# Stepwise mutation of a minibinder against a Bacteroidota cupin type-2 domain-containing protein

Target sequence: MKIIAIDKVDKKKVEMEGAHGAWKQLPLGSSDGAPVYSFRVFTVEQGGNTPFHSHPYEHMNFIIEGQGVIVDETGDERSVKAGDFVLVNPGEKHQYKNISTDKVFRMICGVPKEFE

Starting binder: NVVEDREVRRLERRADRLARRLIREGYPVNYFISINPETRSVEIGFYMDEELKDEIPLARELYRTLRRLERRMRRLGYRVKFKEYPYKESLNAV

Here is the predicted structure of the unmutated complex.
Amino acid sequence: MKIIAIDKVDKKKVEMEGAHGAWKQLPLGSSDGAPVYSFRVFTVEQGGNTPFHSHPYEHMNFIIEGQGVIVDETGDERSVKAGDFVLVNPGEKHQYKNISTDKVFRMICGVPKEFE
Amino acid sequence: NVVEDREVRRLERRADRLARRLIREGYPVNYFISINPETRSVEIGFYMDEELKDEIPLARELYRTLRRLERRMRRLGYRVKFKEYPYKESLNAV
Repeated sequence: MKIIAIDKVDKKKVEMEGAHGAWKQLPLGSSDGAPVYSFRVFTVEQGGNTPFHSHPYEHMNFIIEGQGVIVDETGDERSVKAGDFVLVNPGEKHQYKNISTDKVFRMICGVPKEFE
Repeated sequence: NVVEDREVRRLERRADRLARRLIREGYPVNYFISINPETRSVEIGFYMDEELKDEIPLARELYRTLRRLERRMRRLGYRVKFKEYPYKESLNAV
């Protein structure tokens, strides 16, 4: 059994092309003996964004804090806020943007452990 | 679509299908395609150990598909970075 507060988990800056002000934490994953799933936490600074990208695995997001938009493959922006769940299917192009000027945008990201 | 090109969409879908088959069969593979339309830049990351690409026809086909995507994006005027990594580096992906 592992219990960890998010403020005790190391943050790493997301360095991928097109990312701005995005940070990744891995509170629970395969190194803890998790057999199937890993949980990541992403924090996006005011005016920041994740890359506009696709990958061959799904992820499930839960928005913990703030509000923003998710951009889909057509360029359409849909609002997301604290309390929302999002499913991104394999191969779907997506980007999260923090449109707030005064709050961080933070989300849980559940993935298969192979893609933590 | 942020990139309005039928061949790009076809190659992206093909890469997804090939990778998902490899993953389902238990092969260690990952990739990403990241596009910045404002700077007209693309990054393609490919995570696979070299021997897998040489030994498994499906893995070689995925690699070729991503290289075709790279060439197509360049013809459309994008600046493209194609980066190959050992699979273990996949832990550093987004």

All structures and binding outcomes described here were computed, not measured.

## Step 1: tyrosine 31 to tryptophan, asparagine 92 to alanine

Binder Tyr31 had packed against target Pro56, while Asn92 had no steady contact. The pair was predicted to be unfavorable for binding. Trp31 still met Pro56, and the Ala92 backbone hydrogen-bonded to target Lys24. Contacts lost elsewhere, with target Phe52, Gly91 and Met16, may have outweighed the gains.

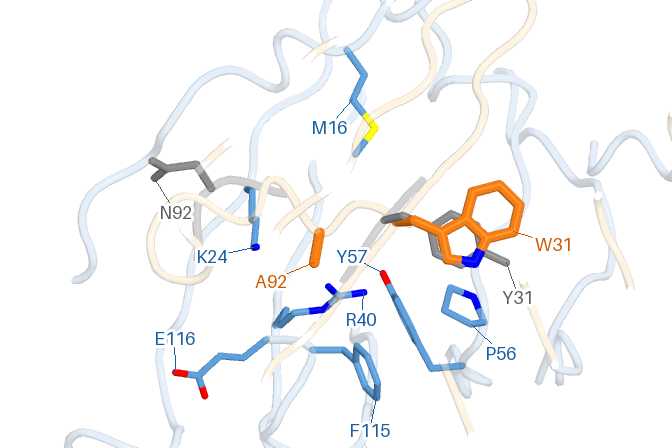
Tyrosine 31 to tryptophan and asparagine 92 to alanine near target Pro56 and Lys24, with the old binder overlaid on the new pose (old side chains gray, new orange, target blue). In every panel, a dashed line is a polar contact in that particular model; the text counts only contacts that most of the models share.

## Step 2: arginine 20 to leucine, phenylalanine 32 to tyrosine

Binder Arg20 had rested on target Pro90, and Phe32 on target Met16. With these mutations, the modelled complex weakened. Leu20 kept its contact, but Tyr32 left Met16 and only grazed target Ser54, suggesting that the added hydroxyl fitted poorly.

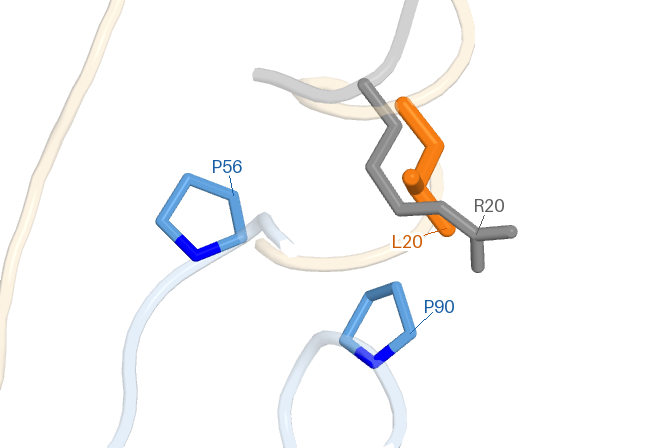
Arginine 20 to leucine beside target Pro56 and Pro90.

## Step 3: alanine 19 to valine, tyrosine 31 to tryptophan, phenylalanine 32 to valine, isoleucine 35 to valine

Binder Ala19 and Tyr31 had contacted target Pro56, and Phe32 target Met16. Ile35 had packed on target Lys93 and paired its backbone with target Phe52. Predicted binding improved, and this variant became the parent sequence. Those contacts all survived, and Val19 also reached target Phe115. Fuller hydrophobic packing was a plausible cause, although no mutation was isolated.

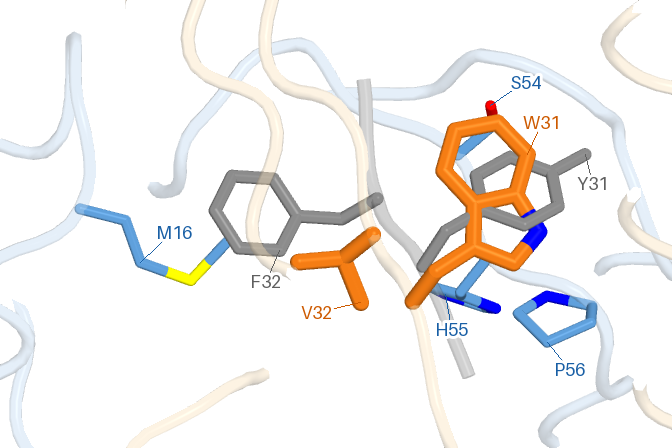
Phenylalanine 32 to valine and tyrosine 31 to tryptophan near target Met16 and Pro56.

## Step 4: glutamate 12 to arginine, isoleucine 23 to lysine, glutamate 43 to leucine, leucine 91 to alanine

Binder Glu12 had formed a salt bridge with target Lys93. Ile23, Glu43 and Leu91 had packed on target Glu114, Glu17 and Glu116, respectively. Predicted engagement fell far below that of the parent sequence, which was retained. No reliable pose emerged, perhaps partly because arginine replaced attraction to Lys93 with repulsion.

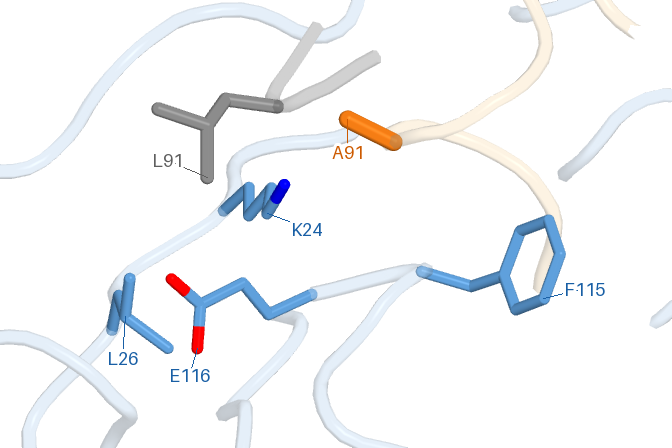
Leucine 91 to alanine, with target Lys24, Phe115 and Glu116.

## Step 5: alanine 15 to leucine, serine 90 to threonine, asparagine 92 to alanine

Binder Ala15 had lacked a steady contact, Ser90 had brushed target Lys24 and Glu116, and Asn92 target Lys12. The mutations rendered the binder less potent in the prediction. The new residues made at most glancing contacts. The loss may have arisen at binder Val94, which gave up its packing on target Met16 and its hydrogen bond to target Tyr57.

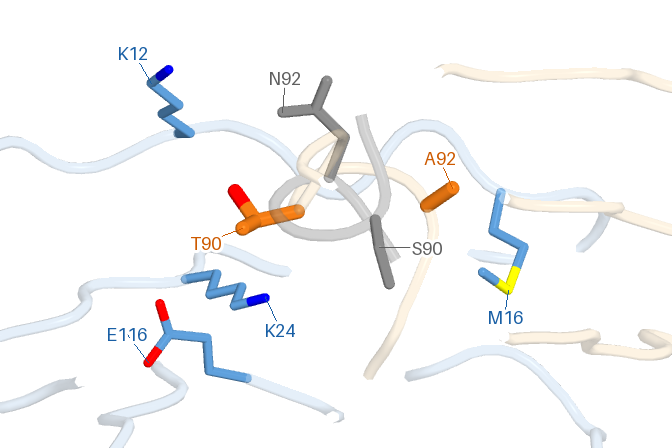
Serine 90 to threonine and asparagine 92 to alanine near target Met16, Lys24 and Glu116.

## Step 6: arginine 9 to proline, glutamate 12 to histidine, serine 41 to glycine, lysine 81 to arginine

Binder Arg9, Glu12 and Lys81 had formed salt bridges with target Glu73, Lys93 and Glu17, respectively; Ser41 had skimmed Glu17. The set was predicted to be highly unfavorable, and the binder could not be placed confidently. Pro9 and His12 removed complementary charges, and proline may also have distorted the first helix.

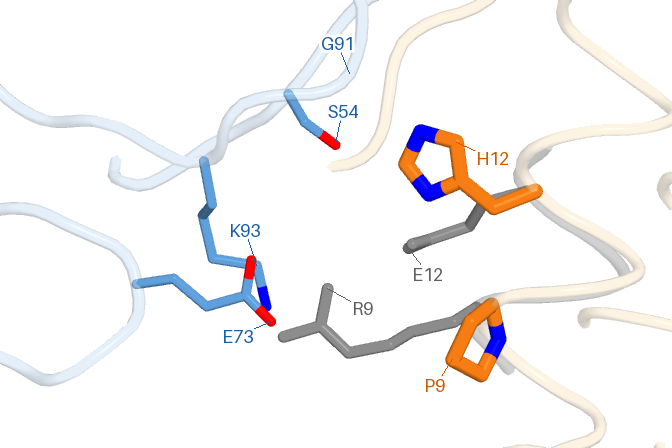
Arginine 9 to proline and glutamate 12 to histidine, with target Glu73 and Lys93.

## Step 7: glutamate 12 to methionine, tryptophan 31 to tyrosine, serine 34 to threonine, glutamate 43 to phenylalanine

Binder Glu12 had paired with target Lys93, Trp31 had covered target Pro56, and Glu43 had adjoined target Glu17. Ser34 had lightly touched the target around Phe52. The modelled complex weakened sharply, leaving no dependable pose. Uncharged methionine could not sustain the Lys93 salt bridge, a likely contributor.

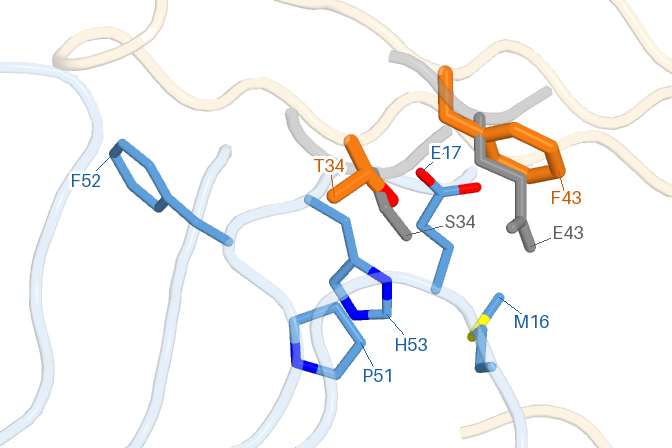
Serine 34 to threonine and glutamate 43 to phenylalanine, with target Glu17 and Phe52.

## Step 8: valine 3 to phenylalanine, glutamate 12 to aspartate, valine 32 to alanine

Binder Val3 had nestled against target Phe52, Glu73 and Lys93, Glu12 had bridged to Lys93, and Val32 had met target Met16. Predicted binding deteriorated greatly, and the pose was uncertain. Aspartate kept the charge but may have been too short; alternatively, Phe3 may have crowded the same patch.

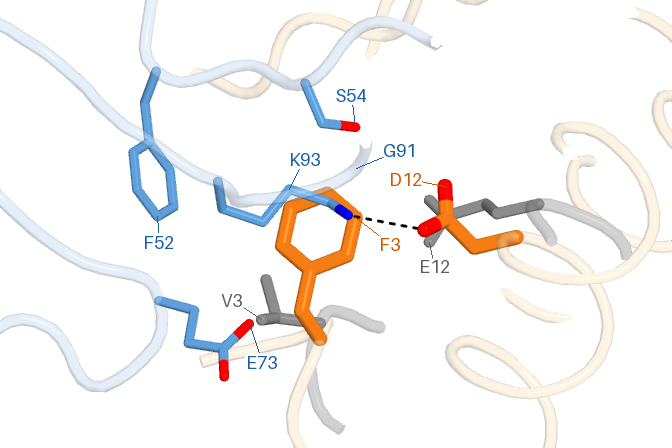
Valine 3 to phenylalanine and glutamate 12 to aspartate, with target Phe52, Glu73 and Lys93.

## Step 9: aspartate 16 to threonine, serine 90 to threonine, asparagine 92 to alanine

Binder Asp16 had packed on target Pro56, while Ser90 and Asn92 had only skirted the target. Computed engagement rose above that of the parent sequence, and the mutations were carried forward. Thr16 touched both target Pro56 and Pro90, and binder Trp31 extended to target Ser54 and His55. Because the other two mutations had also appeared in step 5, Thr16 was the likeliest contributor, its methyl group presumably suiting the proline rings better than a carboxylate.

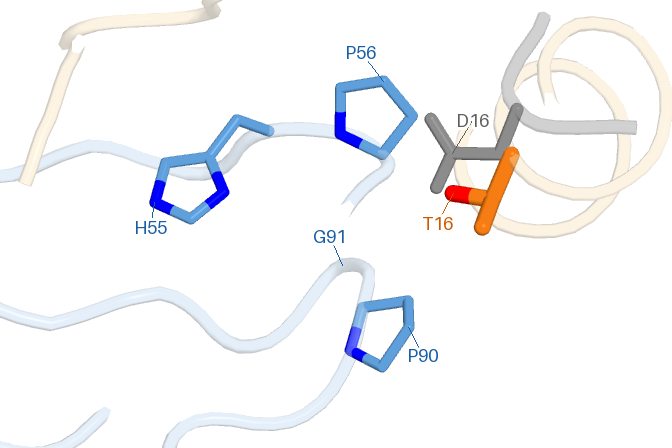
Aspartate 16 to threonine beside target Pro56 and Pro90.

## Step 10: alanine 15 to leucine, alanine 93 to leucine

Binder Ala15 had no steady partner. Ala93 had touched target Met16, with backbone hydrogen bonds to target Arg40 and Tyr57. The pair made the binder more potent in the prediction and entered the parent sequence. Leu93 kept those interactions and added target His53, while binder Tyr85 and Leu91 gathered on Met16. Leu15 made no steady contact, so the gain probably came from tighter packing of the C-terminal tail, although helix stabilization remained possible.

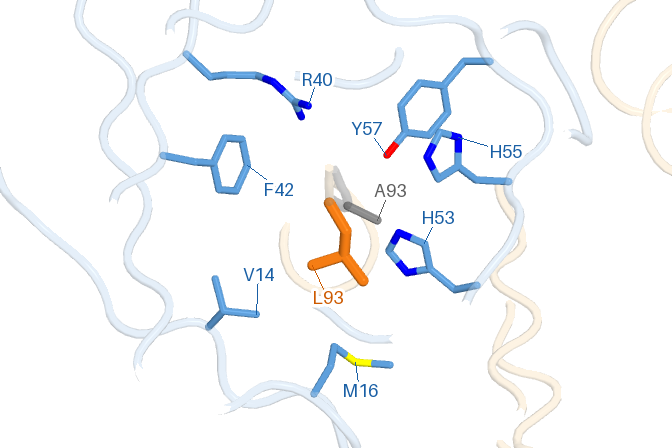
Alanine 93 to leucine among target Met16, Arg40, His53 and Tyr57.

## Step 11: arginine 20 to methionine, valine 29 to isoleucine, valine 35 to leucine, leucine 91 to methionine

Binder Arg20 and Val29 had grazed target Pro90 and Phe115, respectively. Val35 had engaged target Phe52 and Lys93, and Leu91 target Met16. The set was predicted to be strongly unfavorable. Met20 and Ile29 remained peripheral, and Leu35 added packing on Phe52. Met91, however, moved to target Lys24 and Glu116, and binder Ala92 lost its backbone hydrogen bonds, pointing to a displaced tail.

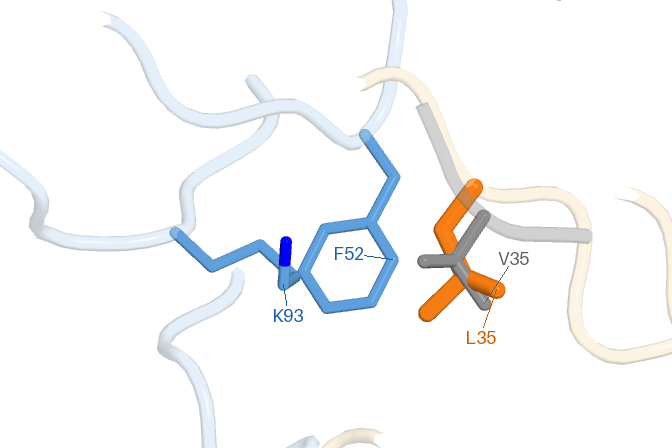
Valine 35 to leucine beside target Phe52 and Lys93.

## Step 12: glutamate 43 to aspartate, lysine 81 to serine

Binder Glu43 had lain near the like-charged target Glu17, with which Lys81 formed a salt bridge. Owing to these mutations, the predicted complex weakened. Asp43 packed on Glu17 while Ser81 made no steady contact, probably leaving neighboring acids without a compensating charge.

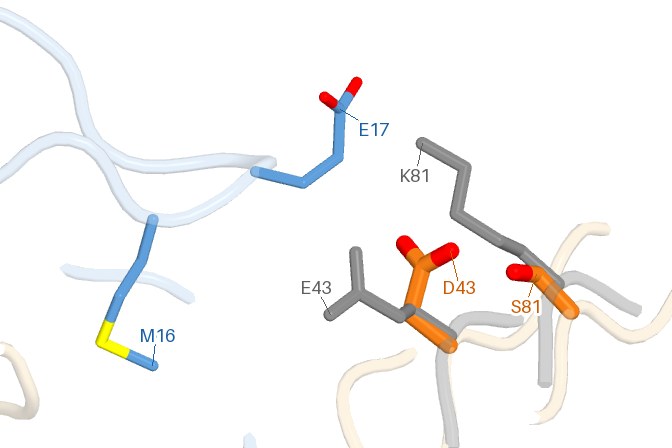
Glutamate 43 to aspartate and lysine 81 to serine near target Met16 and Glu17.

## Step 13: arginine 9 to histidine, tyrosine 85 to leucine, alanine 92 to lysine, valine 94 to phenylalanine

Binder Arg9 had no steady contact by this stage, Tyr85 had packed on target Met16, and the Ala92 backbone had bonded to target Lys24 and Arg40. Val94 had sat among target Phe42, His59, Tyr96 and Cys109. Predicted binding deteriorated severely. Leu85 lost Met16, and Lys92 lost its hydrogen bonds, possibly repelled by its basic partners. Phe94 traded His59 and Cys109 for other neighbors, including target Met107, suggesting that its bulk shifted the tail.

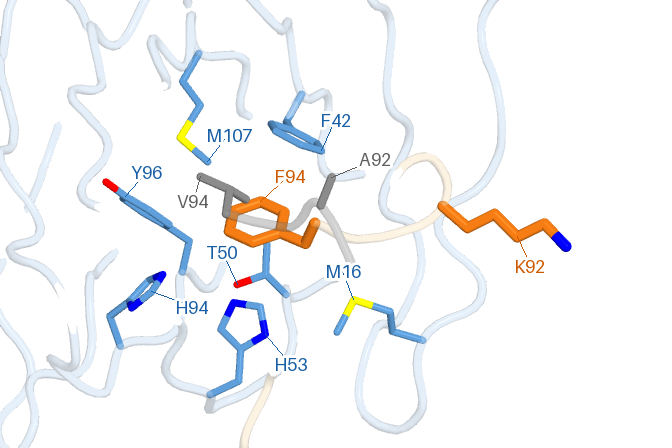
Valine 94 to phenylalanine and alanine 92 to lysine near target Met16, Phe42 and Tyr96, with the old binder overlaid on the new pose.

## Step 14: alanine 92 to methionine, leucine 93 to glutamine

Binder Ala92 had bonded to target Lys24 and Arg40, and Leu93 had packed on target Met16 and His53. Modelled engagement was greatly reduced relative to the parent sequence. Met92 packed on target Val14, Met16 and Lys24 but lost the backbone bonds, while polar Gln93 turned to target Phe115. The tail seemed to favor a small residue followed by a hydrophobic one.

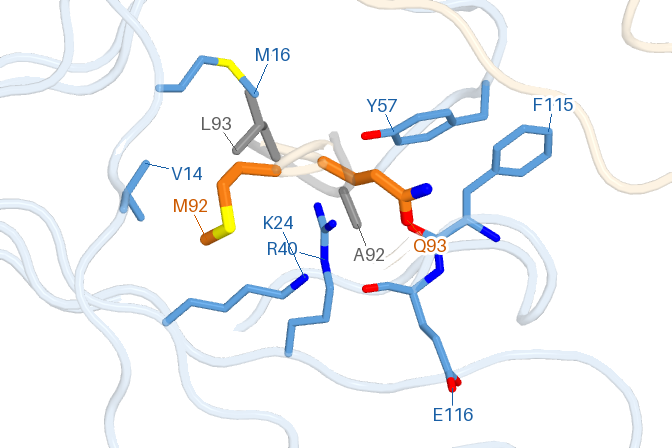
Alanine 92 to methionine and leucine 93 to glutamine near target Met16, Arg40 and Phe115.

## Step 15: glutamate 12 to asparagine, lysine 81 to histidine, glutamate 89 to alanine, leucine 91 to valine

Binder Glu12 and Lys81 had bridged to target Lys93 and Glu17, respectively. Glu89 had brushed target Lys24, and Leu91 had packed on target Met16. The mutations left the binder far less potent in the prediction, with no trustworthy pose. Removing the charges behind both salt bridges was a plausible cause.

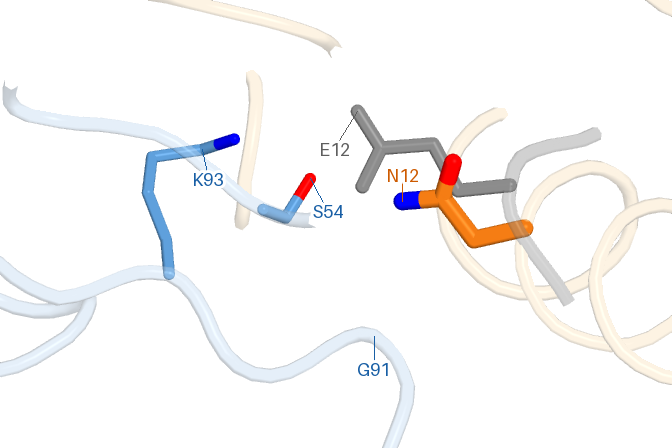
Glutamate 12 to asparagine, with target Ser54, Gly91 and Lys93.

## Step 16: lysine 81 to proline, tyrosine 85 to tryptophan, leucine 91 to aspartate

Binder Lys81 had paired with target Glu17, and Tyr85 and Leu91 had packed on target Met16. The combination was predicted to be very unfavorable. Pro81 lost the salt bridge and may have disrupted its strand, while Trp85 scarcely reached Met16. Asp91 formed a salt bridge with target Lys12, apparently too little compensation.

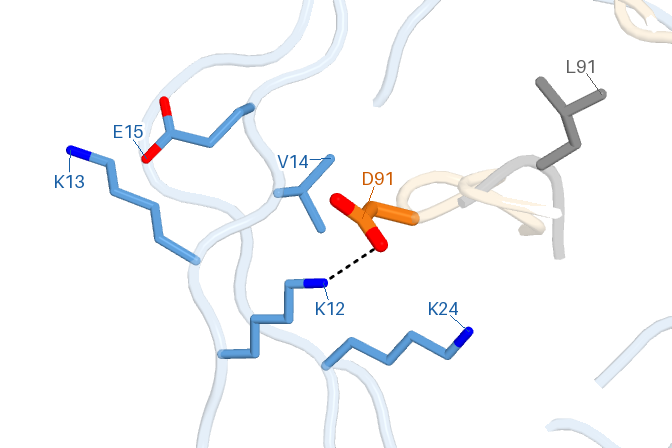
Leucine 91 to aspartate near target Lys12 and Lys24, with the old binder overlaid on the new pose.

## Step 17: valine 32 to alanine, valine 35 to isoleucine, leucine 52 to glutamate, leucine 93 to alanine

Binder Val32 and Leu93 had packed on target His53, Val35 had engaged target Phe52 and Lys93, and Leu52 had no steady contact. The computed complex weakened. Ile35 added packing on Phe52, and Glu52 found no partner. Neither alanine packed on His53, so thinner hydrophobic cover probably contributed.

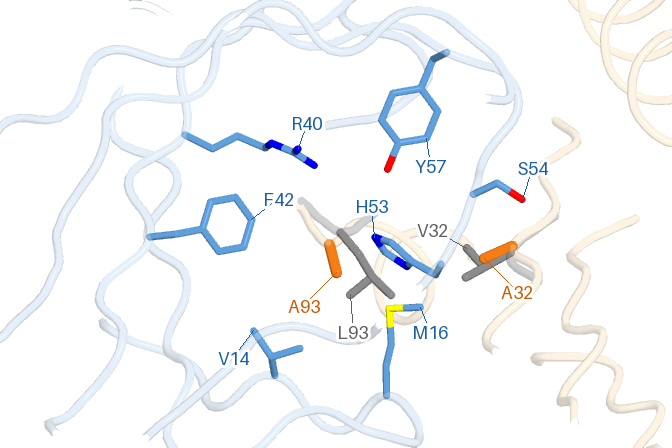
Leucine 93 to alanine and valine 32 to alanine near target Met16 and His53.

## Step 18: tryptophan 31 to tyrosine, leucine 93 to alanine

Binder Trp31 had spanned target Ser54, His55 and Pro56, and Leu93 had contacted target Met16 and His53. Predicted binding deteriorated. Tyr31 no longer reached Ser54, and Ala93 exchanged its packing partners for His55 while keeping its backbone bonds. The larger residues appeared to fill these sites better, although their effects were not separated.

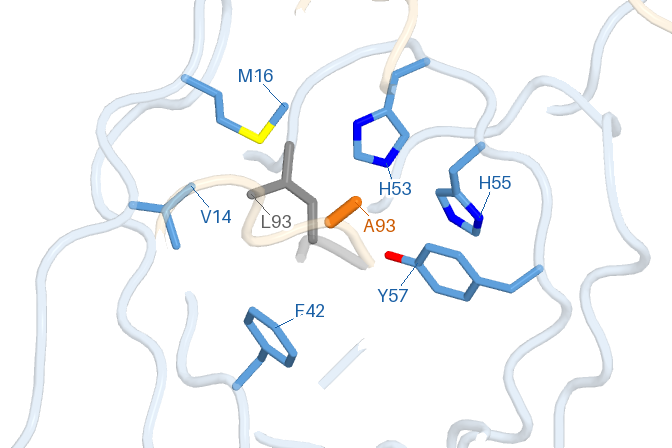
Leucine 93 to alanine near target Met16, His53 and His55.

## Preferences of the target

The best design arose in step 10 and combined the mutations of steps 3, 9 and 10. It had a confidently modelled interface and was predicted to bind far better than the starting binder.

Final binder: NVVEDREVRRLERRLTRLVRRLIREGYPVNWVISVNPETRSVEIGFYMDEELKDEIPLARELYRTLRRLERRMRRLGYRVKFKEYPYKETLALV

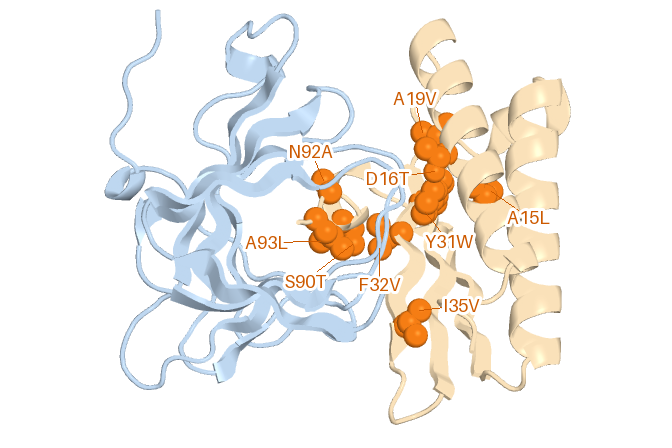
The final complex, with the target pale blue, the binder pale orange and side chains differing from the start as orange spheres.

The predictions favored backbone pairing of binder Ile33 and Val35 with target Ser54 and Phe52, supported by largely nonpolar packing from binder Thr16, Val19, Ile23 and Trp31 around target Pro56 and Phe115. In the tail, they favored a small Ala92 with its backbone bonded to target Lys24 and Arg40, hydrophobic Leu91 and Leu93 against target Met16, and a compact Val94 beside target Phe42 and Tyr96.

They also favored glutamate at binder position 12, opposite target Lys93, and lysine at 81, opposite target Glu17. Every variant replacing Glu12 lacked a reliable pose, and every variant replacing Lys81 fared worse, although neither was mutated alone. With the same caution, the predictions argued against prolines in the binder's helix or strands, bulk at 92 or 94, and polar residues at 91 or 93.